# A nanobody against a HicB family antitoxin

The starting design was a nanobody of 112 residues, and its target was a bacterial HicB family antitoxin from a type II toxin-antitoxin system. Nothing here was made or tested in a laboratory, so every structure and binding effect is a prediction.

Target sequence: MRESDRYVKVVSWSEEDGCYVGMAPGLFSGGCHGDDQQAVFDELVQIVEEWIAHFNSRGEPLPPPTSGRIEQLLHLPAAE

Starting nanobody, numbered sequentially along the chain: EVQLVESGGGLVQAGGSLRLSCVASGIDVSSRIMAWYRQPPGNERDWVATIFKGAFRHADSVKGRFTVSRDNAKNTLYLQMNSLEPEDTATYYCWDSKGDIWGQGTLVTVSS

The predicted pose of the binder on its target:
Amino acid sequence: MRESDRYVKVVSWSEEDGCYVGMAPGLFSGGCHGDDQQAVFDELVQIVEEWIAHFNSRGEPLPPPTSGRIEQLLHLPAAE
Amino acid sequence: EVQLVESGGGLVQAGGSLRLSCVASGIDVSSRIMAWYRQPPGNERDWVATIFKGAFRHADSVKGRFTVSRDNAKNTLYLQMNSLEPEDTATYYCWDSKGDIWGQGTLVTVSS
């Protein structure tokens, strides 16, 4: 298991931009985009890994893990 | 051989805007985590913003007023500063995280 696995990565179609958008809520704003959903996800993984390496090289604590909190991050009602 | 050169600083009245530029050579800004820091007179350097590809973060003190961006074709990092306050007075530096390289800085003075 990689440290980057603890951070939710989301790829979705954007009607406004006419492409796929990759994001990592709670880790950074923005992200990446493209016409190939798989390629966008692969790039998003790379971006997340580089950001984690950056936090570690500065000796700064990582933002709180987001895995397991997808409903909160998307402002969806909690499942019971 | 990595060089970072900041420009665009100057004297501006409170409420005004400036855009800072950081022209890089010896590295490709599109492939590196880059950041803006600032050093107010008599104080330590403070983090302002970080960017890598399309991903970015801003310090809470500048969120909503400053925007970091880049132009890969010009190998240039930007900091758009709006609604400037006297507390924003500082020397602004760009930084290449991987190489731990700083520019020489550009002075921004915000008058009340």

The binder leaned mostly on CDR2, whose backbone hydrogen-bonded to Ser29 and Gly31 in a target loop. Next to that loop ran a target helix bearing Glu43, Ile47, Glu50, Trp51, His54 and Arg58. Side chains from all three CDRs rested against it.

## CDR2 along the target loop

Let's begin with A55D+S97D. The binder's Ala55 sat against target Phe28 and Trp51, and its Ser97 hydrogen-bonded to target His54. The predicted binding outlook was strongly negative. No reliable pose emerged, and the starting design remained the running best. Burying a charge among aromatic rings is costly, which made Asp55 a suspect, although this design could not separate the substitutions.

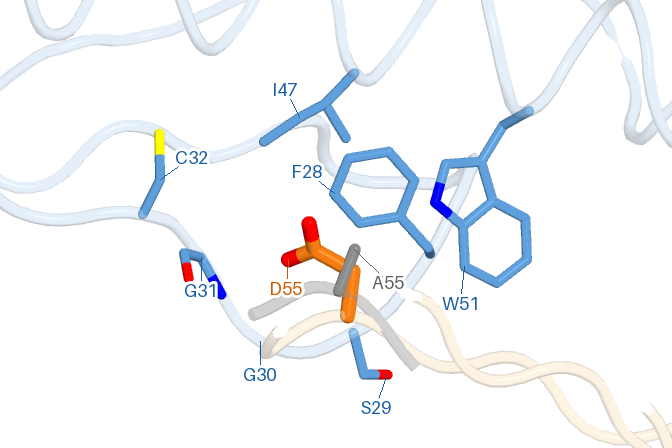
A55D near target Phe28, Ile47 and Trp51, with the old side chain gray, the new one orange and target residues blue. Each close-up shows one of several predicted models, with close polar atoms joined by dashes; the text goes by what most predictions agree on, which may be fewer bonds.

R57I replaced an arginine that hydrogen-bonded to the backbone of target Leu27 and touched Phe28, Trp51 and Phe55. Within the binder, this change left predicted affinity about the same, and it was not kept. Isoleucine still met Phe28 and Trp51, while the other contacts disappeared, as did the salt bridge from binder Lys53 to target Glu43. Nonpolar contact may have been enough here in this design.

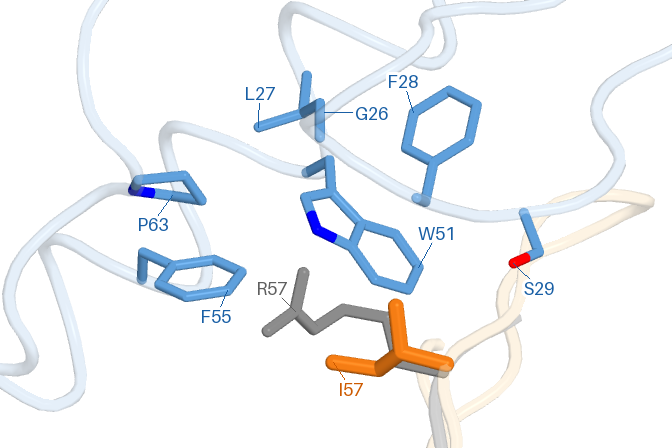
R57I beside target Leu27, Phe28, Trp51 and Phe55.

A55H returned to the alanine lying against target Phe28 and Trp51. With histidine there, the complex was expected to form less readily, and alanine stayed. The binder could not be placed with confidence, perhaps because the ring was too large for the space.

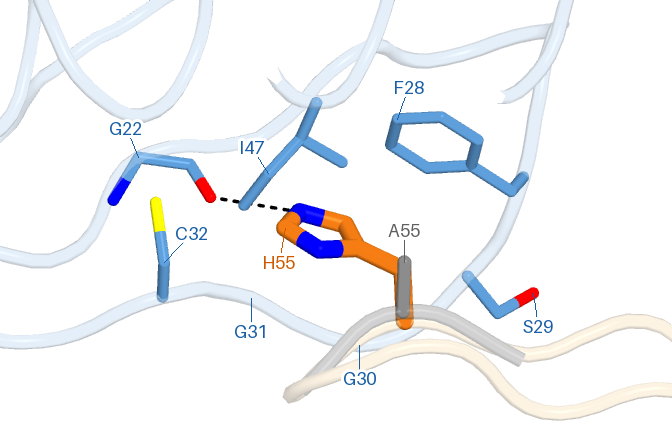
A55H among target Phe28, Gly31 and Ile47.

F56T removed a ring that lay over target Ser29 and Gly30, at a position whose backbone hydrogen-bonded to Ser29. With the running best as the baseline, it lowered predicted affinity and was dropped. The backbone bond survived, but the packing went, along with binder Ser97's bond to target His54. A broad ring probably covered this stretch of loop better than threonine could.

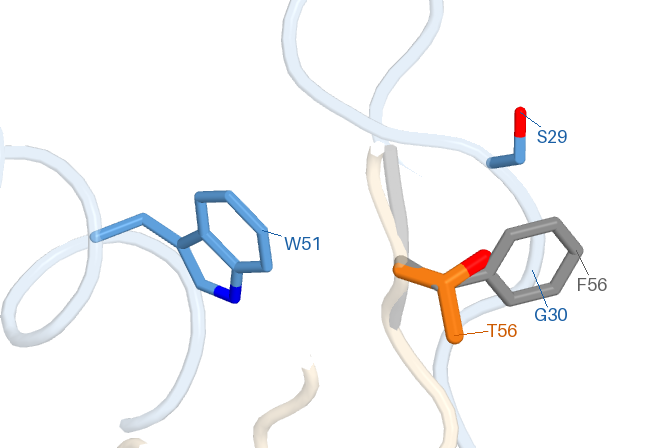
F56T beside target Ser29 and Gly30.

## The helix face and its edges

Now consider I33M+F52Y. The binder's Ile33 touched target Glu50 and His54, and its Phe52 lay on Ile47, Glu50 and Trp51. The computed outlook was positive, and this became the running best. Tyrosine kept the ring's contacts, while methionine also reached Trp51. Binder Trp47 and Thr50 picked up target Phe55, and binder Arg57 traded target Phe28 and Phe55 for Pro63. Fuller coverage of the helix may explain the gain, which belonged to the pair.

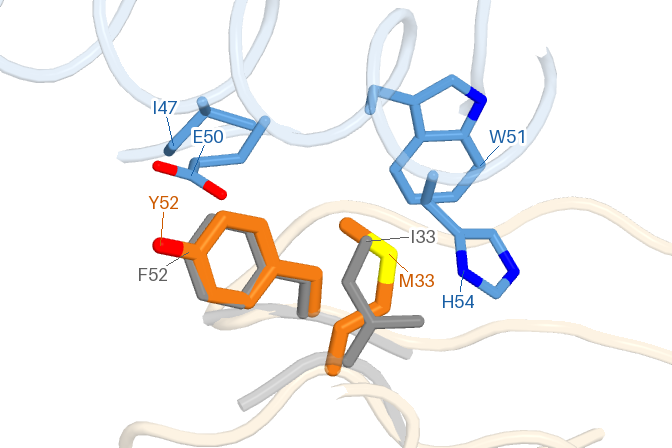
I33M+F52Y against target Ile47, Glu50, Trp51 and His54.

K53Y+F56S changed the lysine that paired with target Glu43 and touched Ile47, together with the phenylalanine over target Ser29 and Gly30. In the binder, these changes sharply decreased predicted affinity, and neither was retained. No dependable pose was found. Giving up both a charge pair and the loop's aromatic cover was plausibly too much.

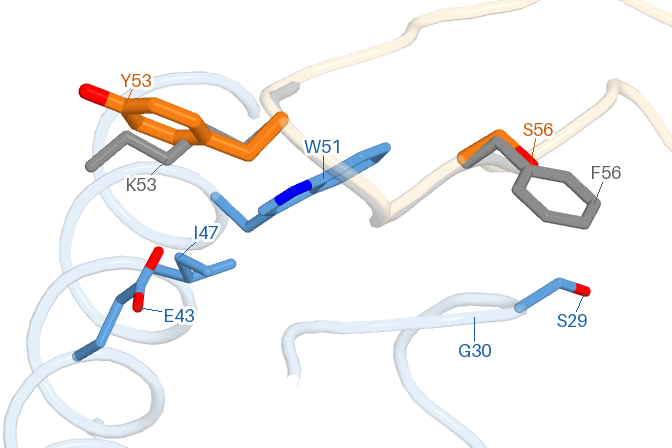
K53Y+F56S with target Ser29, Gly30, Glu43 and Ile47.

Next came G54N+S97D. The binder's Gly54 made a backbone hydrogen bond with target Gly31, and its Ser97 bonded to target His54. The complex was predicted to form more readily, so both substitutions were carried forward.

Asn54 made the same backbone bond, while Asp97 engaged both His54 and Ser57 on the target. Binder Trp47 and Thr50 shifted from target Phe55 to Arg58 and His54, respectively. Binder Arg57 gained a bond to the backbone of target Gly26, and binder Tyr37 lost one to Arg58. The carboxylate, able to accept bonds from both neighbors, looked the likelier contributor. Its acceptability here also pointed to Asp55 as the earlier problem.

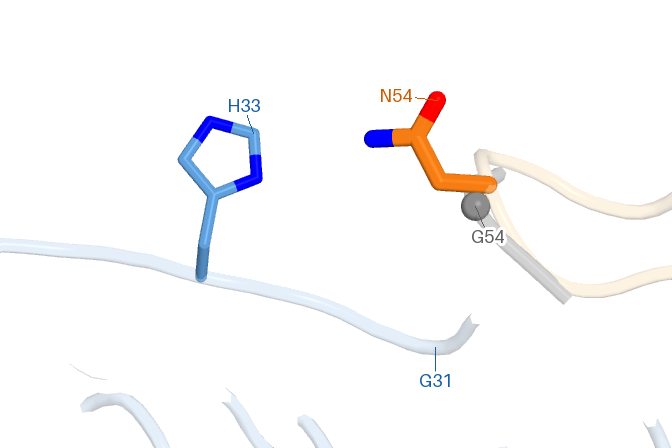
G54N beside target Gly31 and His33.

M33I+D97S restored two starting residues, replacing the methionine on target Glu50, Trp51 and His54 and the aspartate bonded to His54 and Ser57. Against the running best, predicted affinity fell steeply, so Met33 and Asp97 stayed. Isoleucine no longer reached Trp51, serine missed Ser57, and binder Thr50 let go of His54. The grip on the helix apparently depended on at least one of the replaced residues.

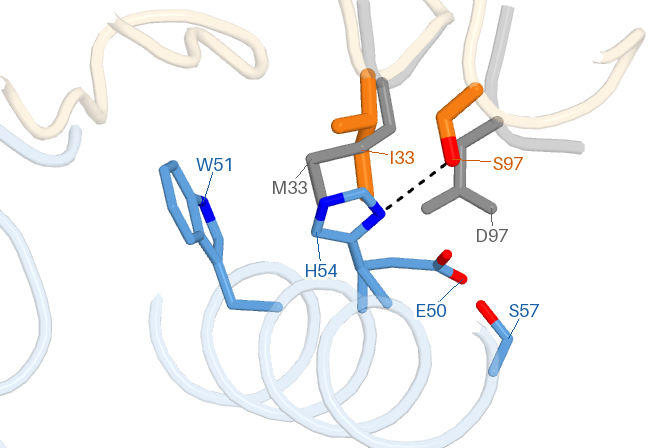
M33I+D97S against target Glu50, Trp51, His54 and Ser57.

Y52R altered a tyrosine that by now hydrogen-bonded to target Gln46 as well as resting on Ile47, Glu50 and Trp51. The modelled outlook was decidedly negative, and tyrosine was retained. Arginine formed a salt bridge with Glu50 and still touched Ile47 and Trp51, but the Gln46 bond vanished, as did binder Asp97's bond to target Ser57. An exposed charge pair seemingly could not replace a well-fitted ring.

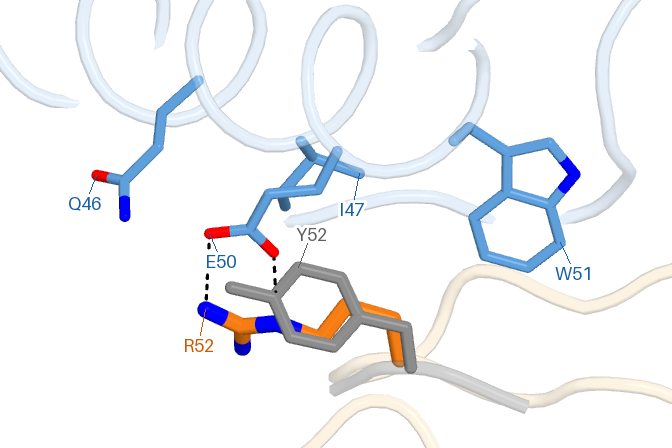
Y52R with target Gln46, Ile47, Glu50 and Trp51.

Y52W+K53R enlarged that same tyrosine and the neighboring lysine, which paired with target Glu43, bonded to Gln46 and touched Ile47. Together they greatly reduced the binder's expected affinity and were discarded. Tryptophan bonded to Glu50 but left Ile47, and arginine preserved the salt bridge. Neither bonded to Gln46, so precise fit may have mattered more than retaining aromatic character and charge.

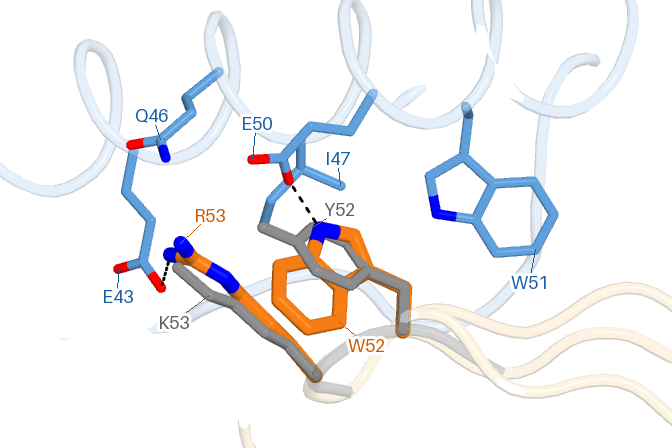
Y52W+K53R along target Glu43, Gln46, Ile47, Glu50 and Trp51.

## Around target Gly31 and Trp51

That brings us to N54K+R57F. The binder's Asn54 held target Gly31 through its backbone, and its Arg57 bonded to the backbone of target Gly26 and Leu27 while touching Trp51 and Phe55. The complex was expected to form much less readily, and the running best stood. Lysine kept the Gly31 bond and reached target His33. Phenylalanine met Phe28 and Trp51 but could not donate hydrogen bonds. That loss may have mattered, though the earlier tolerance of isoleucine argued against blaming it alone.

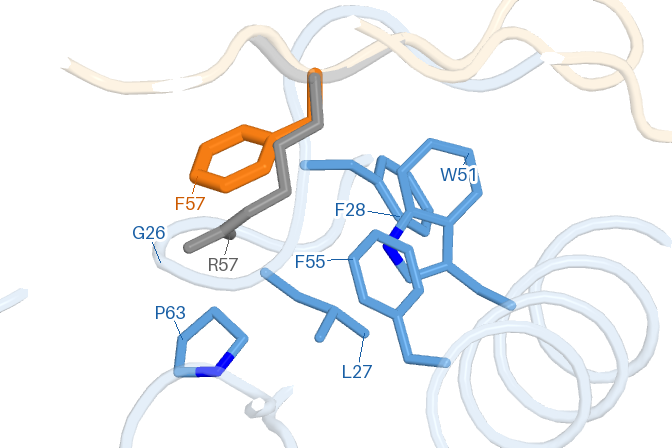
R57F beside target Gly26, Leu27, Phe28, Trp51 and Phe55.

N54A+W95T trimmed the asparagine at target Gly31 and a tryptophan that only grazed target His54, Ser57 and Arg58. Relative to the running best, the pair lowered computed affinity substantially and was set aside. Alanine kept the backbone bond, and threonine made no lasting target contact. Binder Thr50 lost target His54, and binder Arg57 lost Gly26. The tryptophan may have supported the binder's own shape, although its role was not isolated.

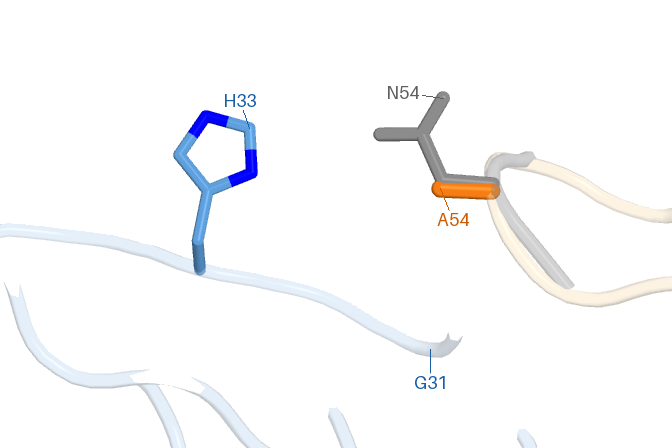
N54A beside target Gly31 and His33.

A55G removed the methyl group resting on target Phe28 and Trp51. The predicted outlook was strongly negative, and alanine stayed. With no trustworthy pose to inspect, we can only infer that glycine left a cavity or loosened CDR2.

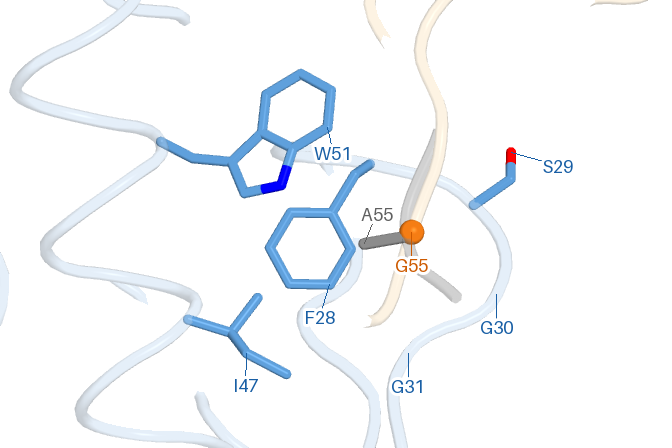
A55G laid onto the earlier design's pose, near target Phe28, Ile47 and Trp51.

N54R+D97L changed the asparagine at target Gly31 and the aspartate bonded to target His54 and Ser57. These changes markedly decreased the binder's modelled affinity and were not adopted. Arginine kept the backbone bond and added contact with target His33, while leucine merely leaned on His54. Losing the aspartate's hydrogen bonds was a plausible cause, which the His33 contact did not offset.

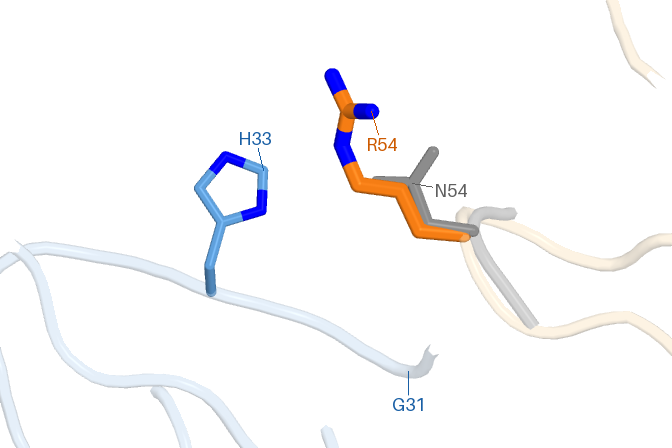
N54R beside target Gly31 and His33.

A55T put a small, branched side chain in place of the alanine against target Phe28 and Trp51. The complex was predicted to form more readily, giving a new running best. Threonine kept both contacts, added target Gly31 and Ile47, and hydrogen-bonded to Trp51. It seemed to fill the pocket without histidine's bulk or aspartate's charge, where glycine had offered nothing.

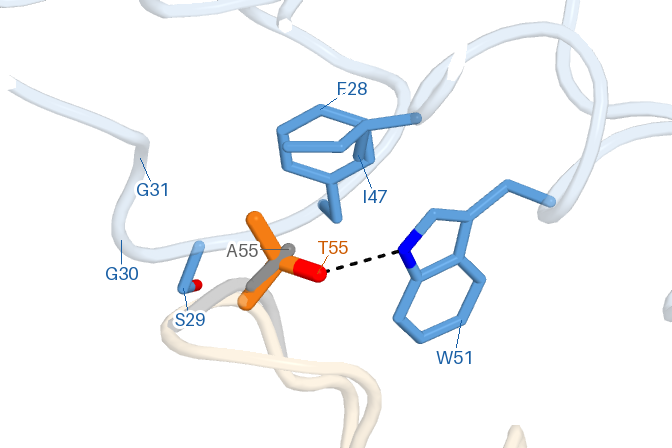
A55T among target Phe28, Gly31, Ile47 and Trp51.

N54G removed the side chain from the residue whose backbone held target Gly31. Predicted affinity stayed near the baseline of the running best, which kept its asparagine. The backbone bond persisted. The asparagine side chain therefore seemed to add little, strengthening the case that Asp97 had supplied their shared gain.

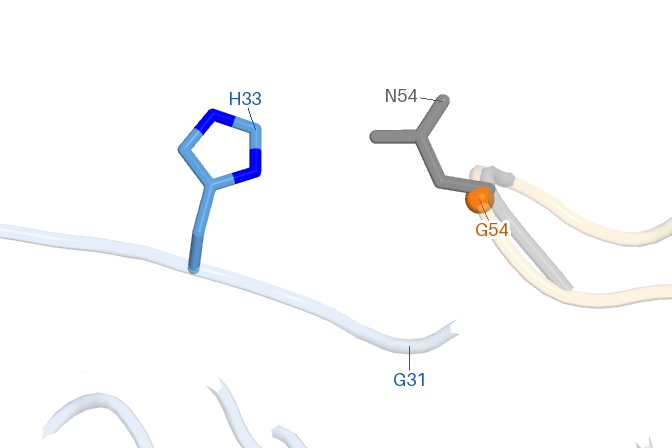
N54G beside target Gly31 and His33.

N54T+D97N again changed the asparagine at target Gly31, this time with the aspartate that bridged target His54 and Ser57. The computed outlook was very unfavorable, and neither substitution was kept. Threonine added a bond to the Gly31 backbone, while Asn97 held Ser57 but lost His54. The carboxylate may have been necessary, though a branched residue at binder position 54 could also have strained CDR2.

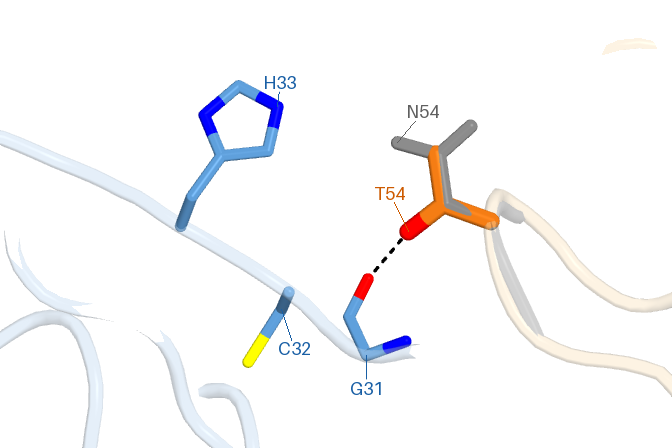
N54T beside target Gly31, Cys32 and His33.

T55S+R57Y changed the threonine nestled among target Phe28, Gly31, Ile47 and Trp51, and the arginine bonded to the backbone of target Gly26 and Leu27. Within the binder, the pair sharply decreased predicted affinity and was rejected. Serine kept the Trp51 hydrogen bond but lost Gly31 and Ile47. Tyrosine touched target Trp51 and Phe55 without the backbone bonds, and binder Asp97 lost target Ser57. Both an emptier pocket and a looser hold on the loop could have contributed.

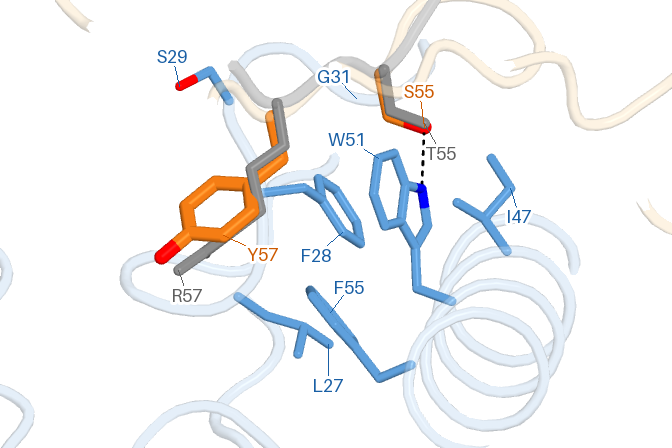
T55S+R57Y with target Leu27, Phe28, Gly31, Ile47, Trp51 and Phe55.

## What the target wants

The best design overall carried I33M+F52Y+G54N+A55T+S97D. It was predicted to bind far better than the starting design, with a confidently modelled interface.

Its sequence: EVQLVESGGGLVQAGGSLRLSCVASGIDVSSRMMAWYRQPPGNERDWVATIYKNTFRHADSVKGRFTVSRDNAKNTLYLQMNSLEPEDTATYYCWDDKGDIWGQGTLVTVSS

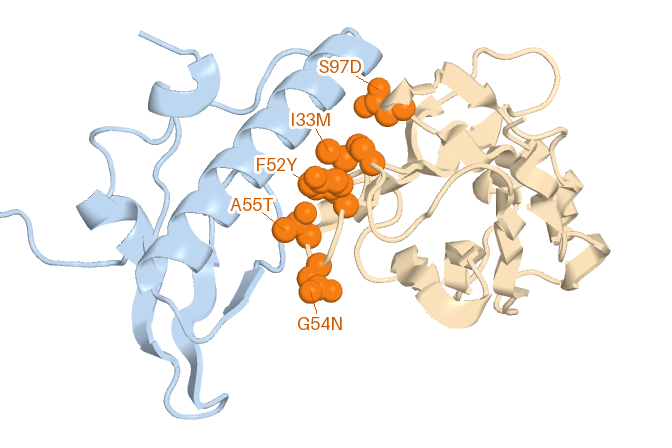
The whole final complex, with the target pale blue, the binder pale orange and side chains that differ from the start as orange spheres.

Along the target loop, the predictions favored CDR2 backbone bonds to Ser29 and Gly31, with phenylalanine at binder position 56 covering the loop. Position 55 was best served by threonine, small and uncharged, filling the pocket and bonding to target Trp51. Position 54 accepted asparagine or glycine. Arg57 anchored the binder to the backbone of target Gly26 and Leu27, although isoleucine was tolerated early on.

Along the helix, they favored the binder's Met33 and Tyr52 for packing, Lys53 opposite target Glu43, and Asp97 bridging target His54 and Ser57. Binder Trp47 and Thr50 completed that face, and Trp95 was safest left alone.

The predictions argued against glycine, histidine and probably aspartate at binder position 55, small polar residues at 56, and arginine at 52. Aromatics at 57 and replacements for Asp97 also fared poorly, though only in paired substitutions. A new salt bridge or hydrogen bond was no assurance of better predicted binding when it came at the expense of existing fit.